The target is the bacterial response regulator PleD.

Target sequence: MIDVDRFKEINDRYGHVAGDAVLASTSQCLQLQVRSYDRLYRYGGEEFLLCMPNTGIDAALEIAERLRIAVAAQQIRSGDSDPHLQITASFGIAALDGERPVEESIDRVDKAMYQAKTAGRNRVEVIT

Starting nanobody, numbered sequentially along the chain: QVQLVETGGGLVQAGGSLRLSCVASGGTISNYVVGWFRQAPGKERDFVAGIGTSGGTTYYQDSVKGRFTISRDNAKNTVYLQMNSLKPEDTAVYYCKAVDATDGYPLYGYEVWGRGTLVTVSS

All structures here are computed, and every change in binding is a model's prediction, not a measurement.

The first step changed the binder's Val34 to Ile, Gly52 to Asp and Thr58 to Gly. Compared with the start, predicted affinity was about the same. In CDR2, Asp52 gained a hydrogen bond to target Ser25, but binder Thr57 lost its own, and Gly58 gave up a backbone bond to target Gln75. Gains and losses may have cancelled, and the edits were dropped.

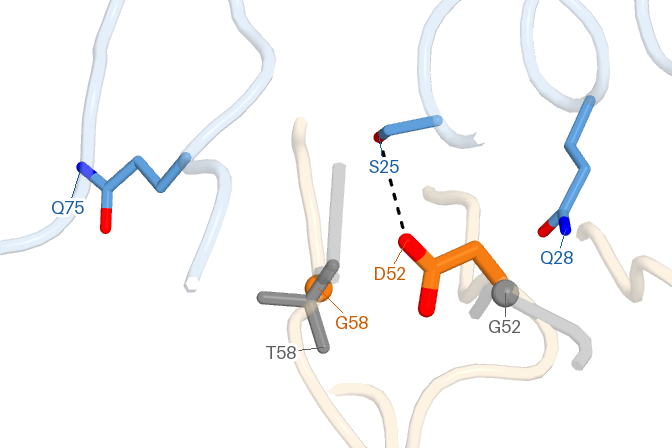
Gly52 to Asp and Thr58 to Gly near target Ser25, Gln28 and Gln75, with old side chains gray, new ones orange and target residues blue. Dashes in these pictures mark polar contacts in a single prediction; the discussion ignores those that don't recur across predictions.

Thr57 to Gln with Tyr59 to Asp sharply lowered predicted affinity, leaving no reliable pose. Thr57 had bonded to target Ser25, and Tyr59 had rested on target Cys29, Leu32 and Gln74. A charge on that partly greasy patch could be costly, though either edit may have been responsible.

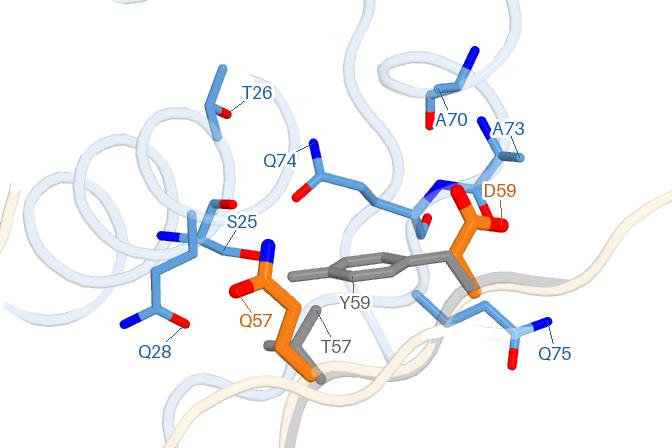
Thr57 to Gln and Tyr59 to Asp, overlaid on the earlier pose near target Ser25, Ala73 and Gln74.

Against the starting design, Gly56 to Val with Tyr108 to Arg tied on predicted affinity. Both positions had only grazed the target. Val56 now leaned on target Arg77, and Arg108, in CDR3, on target Val34, but the extra contact did not earn them a place.

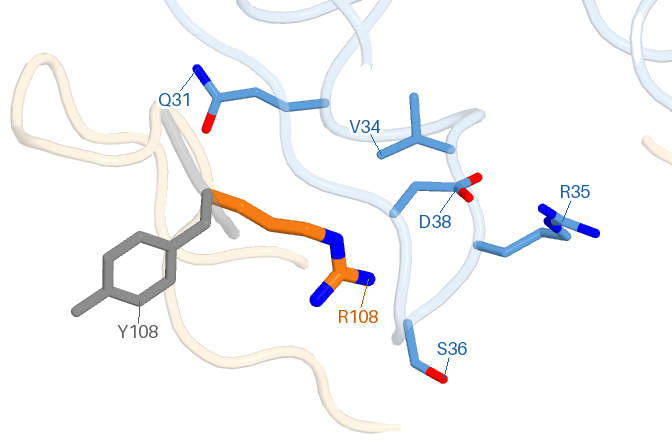
Tyr108 to Arg near target Gln31, Val34 and Asp38.

With Val33 to Arg and Thr53 to Asp, predicted affinity was severely compromised, and no convincing complex formed. Val33, in CDR1, had sat against target Gln28 and Leu32, while Thr53 hydrogen-bonded to Gln28. This helix face may have little tolerance for added charge or bulk.

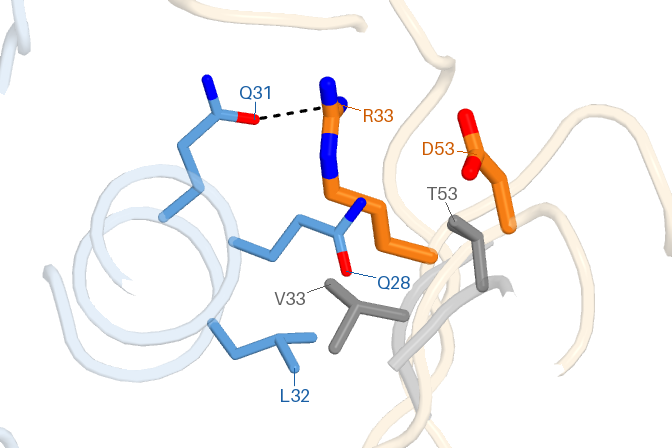
Val33 to Arg and Thr53 to Asp near target Gln28, Gln31 and Leu32.

The binder carrying Gly56 to Arg and Thr57 to Ser showed a predicted gain in affinity over the start. Where glycine had made little contact, Arg56 lay along target Arg77, bonded to it backbone to backbone, and formed a salt bridge with target Asp80. Ser57 kept the hydrogen bond to target Ser25. The firmer hold on the target's loop is a plausible cause, though the edits were not separated. This became the best design so far.

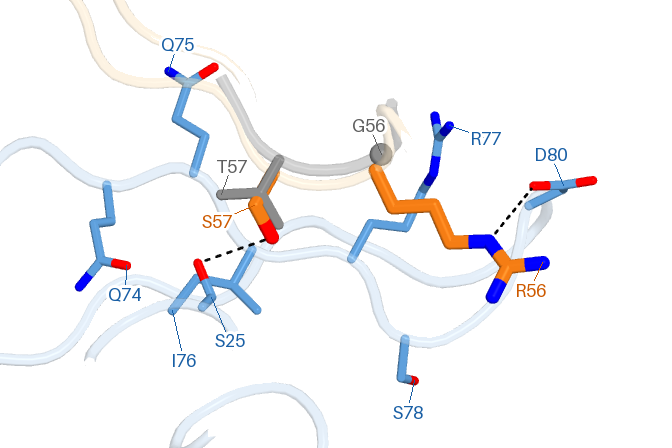
Gly56 to Arg and Thr57 to Ser near target Ser25, Arg77 and Asp80.

From that baseline, Gly52 to Ser left predicted affinity level and was not kept. Serine, like glycine, only brushed target Gln28. Binder Arg56 lost its backbone bond to target Arg77, at no evident cost.

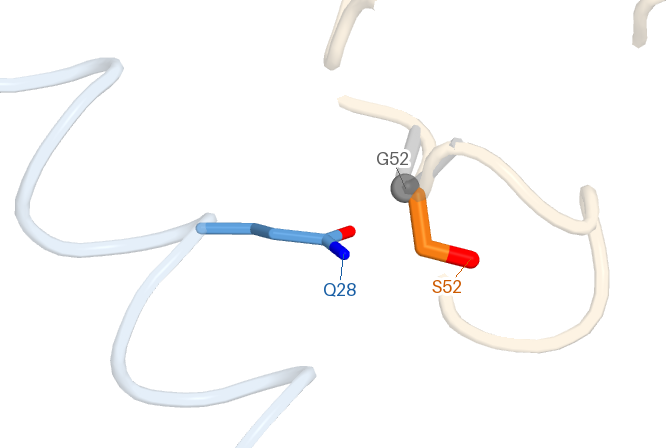
Gly52 to Ser beside target Gln28.

Asp100 to Tyr with Tyr105 to Val also tied in the prediction and was set aside. CDR3 position 100 stayed at the fringe of target Gln31, and Val105 met target Tyr41 as the tyrosine had. That contact apparently did not require a ring.

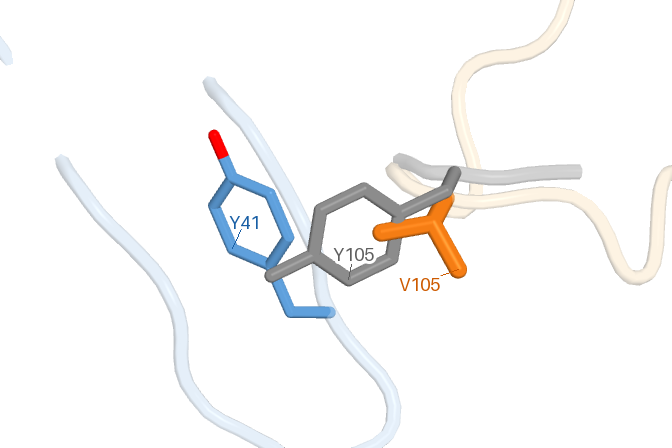
Tyr105 to Val beside target Tyr41.

Predicted affinity was unaltered by Thr53 to Val. Valine has threonine's shape without its hydroxyl, so it lost the side-chain hydrogen bond to target Gln28 while keeping the backbone bond and the packing. The hydroxyl seemed dispensable, but threonine stayed.

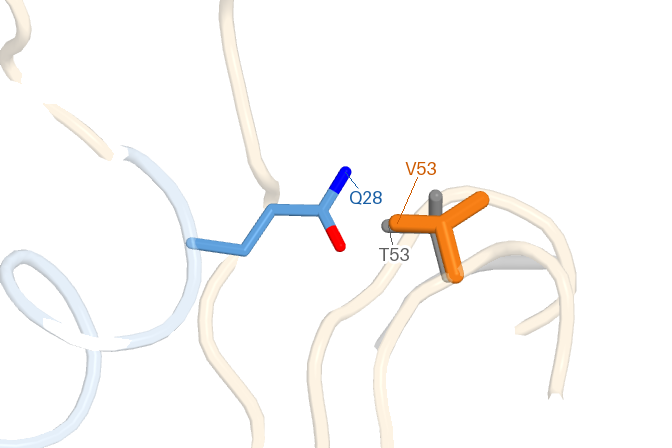
Thr53 to Val beside target Gln28.

Compared with the best design so far, Tyr59 to Ile showed a gain in predicted affinity. Isoleucine kept contact with target Cys29 and Gln74 and traded Leu32 for Ala73. A compact, nonpolar side chain probably fits between these helices better than a long aromatic one. This edit came alone, so the credit was its own, and it was carried forward.

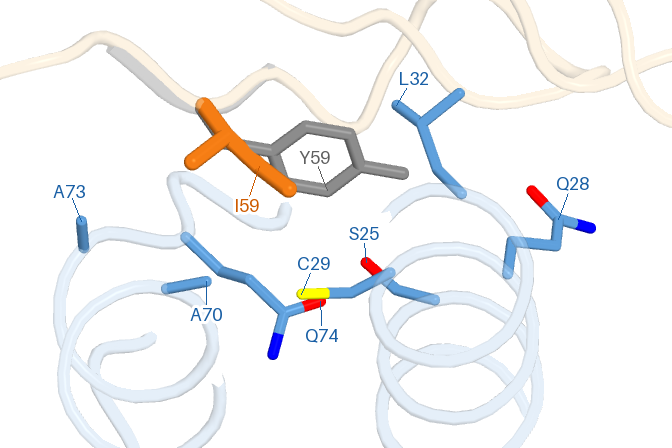
Tyr59 to Ile among target Cys29, Leu32, Ala73 and Gln74.

Gly35 to Ser with Pro106 to Ala lowered predicted affinity steeply, and the model found no dependable pose. Gly35 had lain just within reach of target Leu32, and Pro106 against target Tyr41. Those modest contacts do not explain so large a loss. Position 35 may lack room for a side chain, or CDR3 may have changed shape.

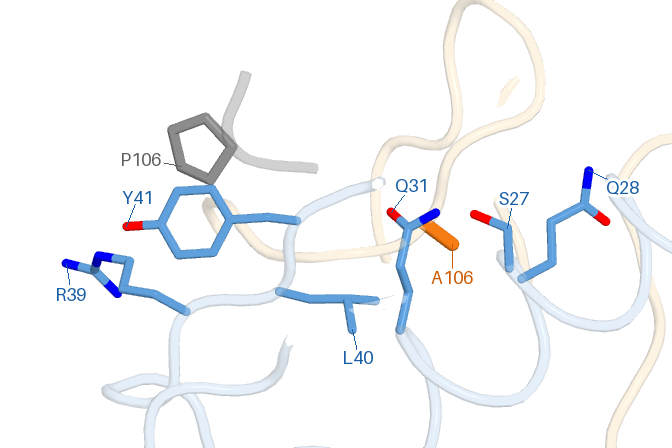
Pro106 to Ala, overlaid on the earlier pose near target Arg39, Leu40 and Tyr41.

Against the best design so far, Arg56 to Tyr with Pro106 to Glu came out even on predicted affinity. Tyr56 kept the backbone bond to target Arg77 and hydrogen-bonded to target Asp80, suggesting that a positive charge was not required there. Glu106 still met target Tyr41, so proline was not essential either. Binder Tyr105 gained a backbone bond to target Arg42, but the variant was not adopted.

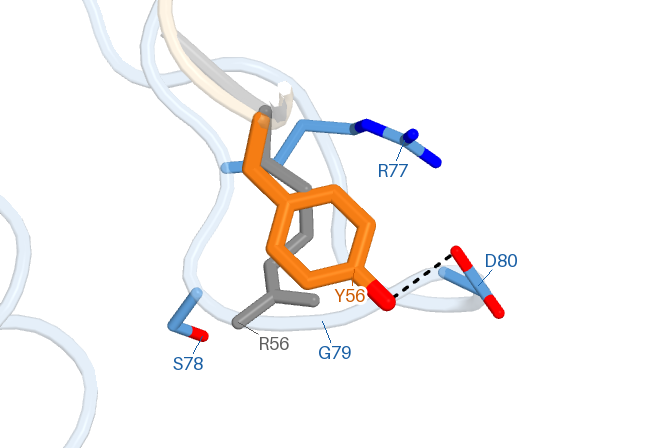
Arg56 to Tyr beside target Arg77, Gly79 and Asp80.

Gly35 to Leu, Thr53 to Leu and Leu107 to Gly together badly compromised predicted affinity, with no trustworthy pose. Leu107 had paired its backbone with target Leu40 and packed against Leu40, Arg42 and Phe48. Glycine would remove that side-chain packing, while the new leucines might crowd the helix bearing target Gln28 and Leu32. The blame could not be divided.

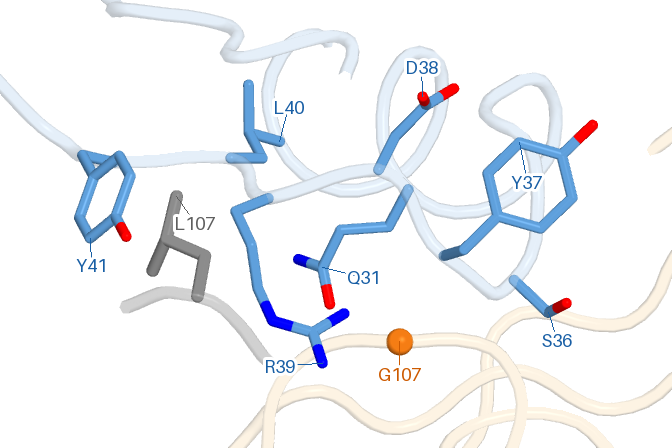
Leu107 to Gly, overlaid on the earlier pose near target Gln31, Leu40 and Tyr41.

The binder carrying Ile59 to Val, Pro106 to Glu and Tyr108 to Phe showed a predicted gain and became the best design so far. Val59 traded target Cys29 for Ala70, keeping Ala73 and Gln74. Phe108 added target Tyr41 to the existing contact with Arg39, while Glu106 stayed on Tyr41. Backbone bonds also formed from binder Thr102 to target Gln31 and from binder Tyr105 to target Arg42. Both had appeared in the earlier Glu106 variant that merely tied, so the packing at 59 or 108 may have mattered more.

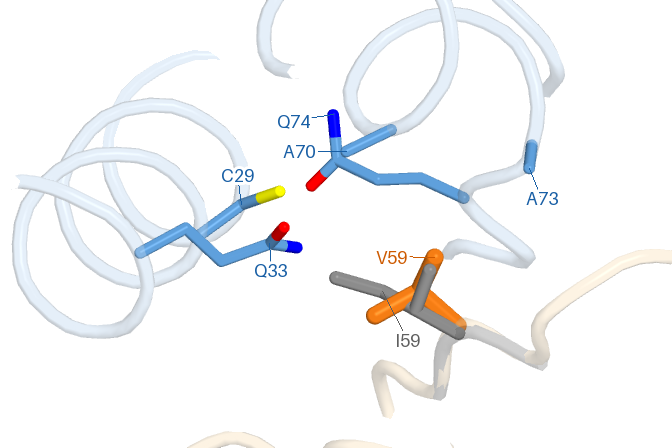
Ile59 to Val among target Cys29, Ala70, Ala73 and Gln74.

From the new baseline, Thr53 to Asn with Thr58 to Ser held predicted affinity steady and was not kept. Asn53 reproduced the hydrogen bonds to target Gln28. Ser58 preserved the bond to target Gln75, which runs between backbones and makes little demand on the side chain.

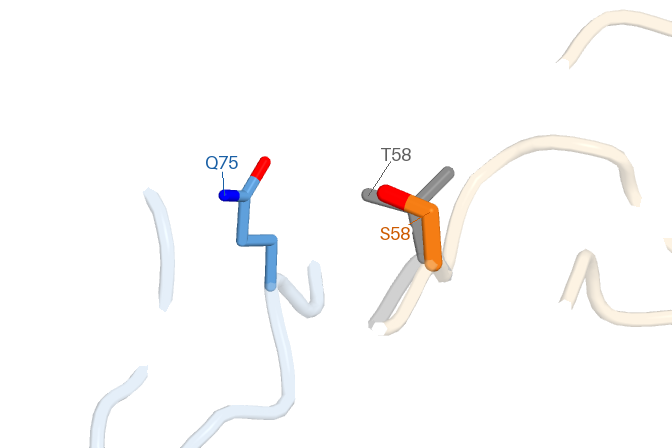
Thr58 to Ser beside target Gln75.

Against the best design so far, Leu107 to Ala with Phe108 to Leu lost on predicted affinity. Leu107 had been nestled among target Gln31, Leu40, Tyr41, Arg42 and Phe48, whereas alanine only skimmed Gln31 and Leu40 and lost the backbone bond. Leu108 kept target Arg39 but not Tyr41. Smaller side chains probably left this stretch of strand poorly covered.

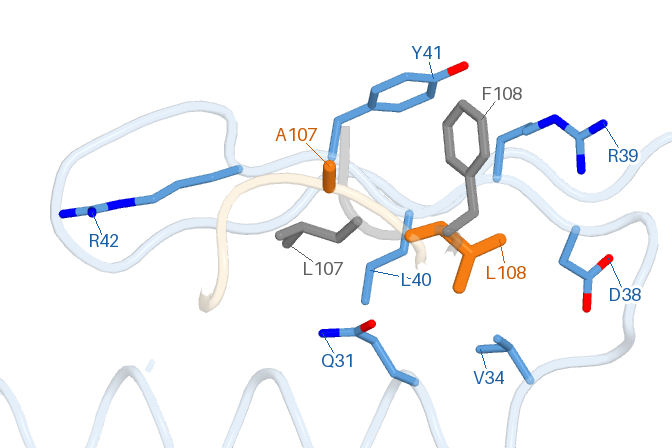
Leu107 to Ala and Phe108 to Leu near target Arg39, Leu40, Tyr41 and Arg42.

Predicted affinity was heavily compromised by Gly35 to Arg with Phe108 to Leu, which gave no credible pose. Leu108 had still allowed a complex in the previous step, so suspicion fell on position 35, near target Leu32. Serine, leucine and arginine there had each accompanied a large loss, consistent with a lack of space, though none was tried alone.

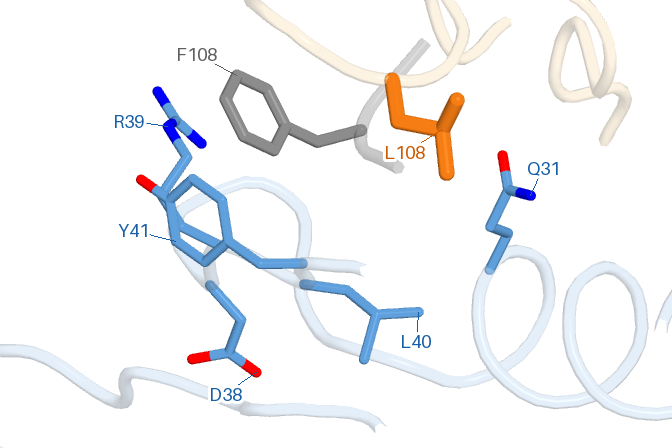
Phe108 to Leu, overlaid on the earlier pose near target Arg39, Leu40 and Tyr41.

The binder carrying Gly52 to Asn showed no real change in predicted affinity, and the edit was dropped. Asparagine remained at the edge of target Gln28. Elsewhere, binder Thr102 gained a hydrogen bond to target Gln31, while binder Arg56 lost its backbone bond to target Arg77.

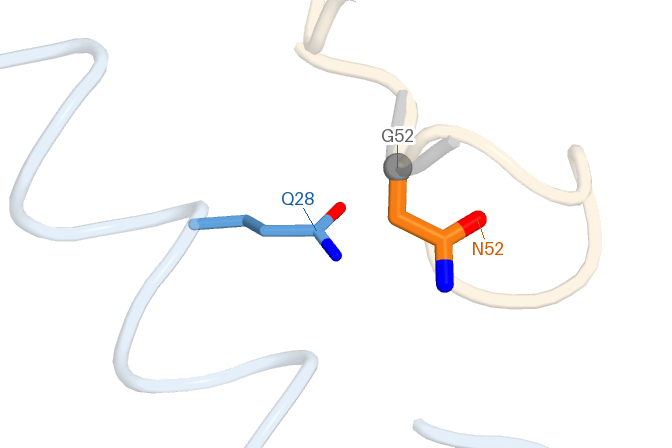
Gly52 to Asn beside target Gln28.

The best design overall carried Gly56 to Arg, Thr57 to Ser, Tyr59 to Val, Pro106 to Glu and Tyr108 to Phe. Its modelled interface was confident, and its predicted affinity was far above that of the start.

Final sequence: QVQLVETGGGLVQAGGSLRLSCVASGGTISNYVVGWFRQAPGKERDFVAGIGTSGRSTVYQDSVKGRFTISRDNAKNTVYLQMNSLKPEDTAVYYCKAVDATDGYELFGYEVWGRGTLVTVSS

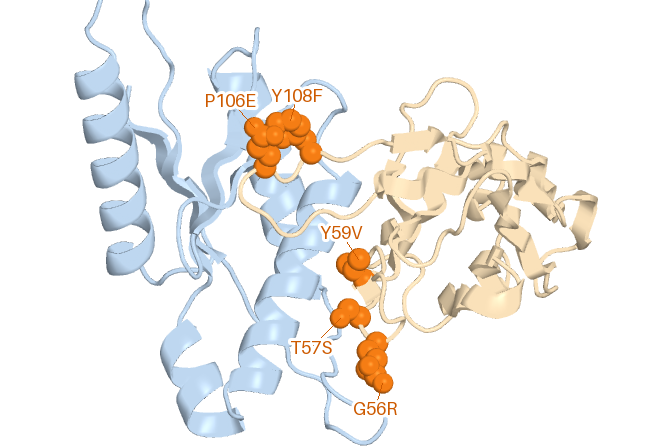
The final complex, with the target pale blue, the binder pale orange and side chains that differ from the start as orange spheres.

The predictions favor a binder that holds PleD in three places. On the helix bearing target Gln28 and Leu32, the binder's Val33, Phe37, Lys97 and Val99 supply packing, and position 53 needs only a modest, uncharged side chain such as Thr, Val or Asn. Around target Ala73 to Asp80, CDR2 does best with a compact hydrophobic residue at 59, Ile or Val, and a long side chain at 56, Arg or Tyr, that can reach Asp80. A small hydroxyl residue at 57 serves target Ser25. Along the target's Arg39 to Arg42 strand, the predictions favor backbone pairing from CDR3, with a bulky hydrophobic Leu at 107 and an aromatic Phe at 108. Binder positions 52, 100 and 105 tolerated change without benefit. The edits to avoid, all judged from combinations, are adding a side chain at 35, placing charge at 33, 53 or 59, and shrinking Leu107.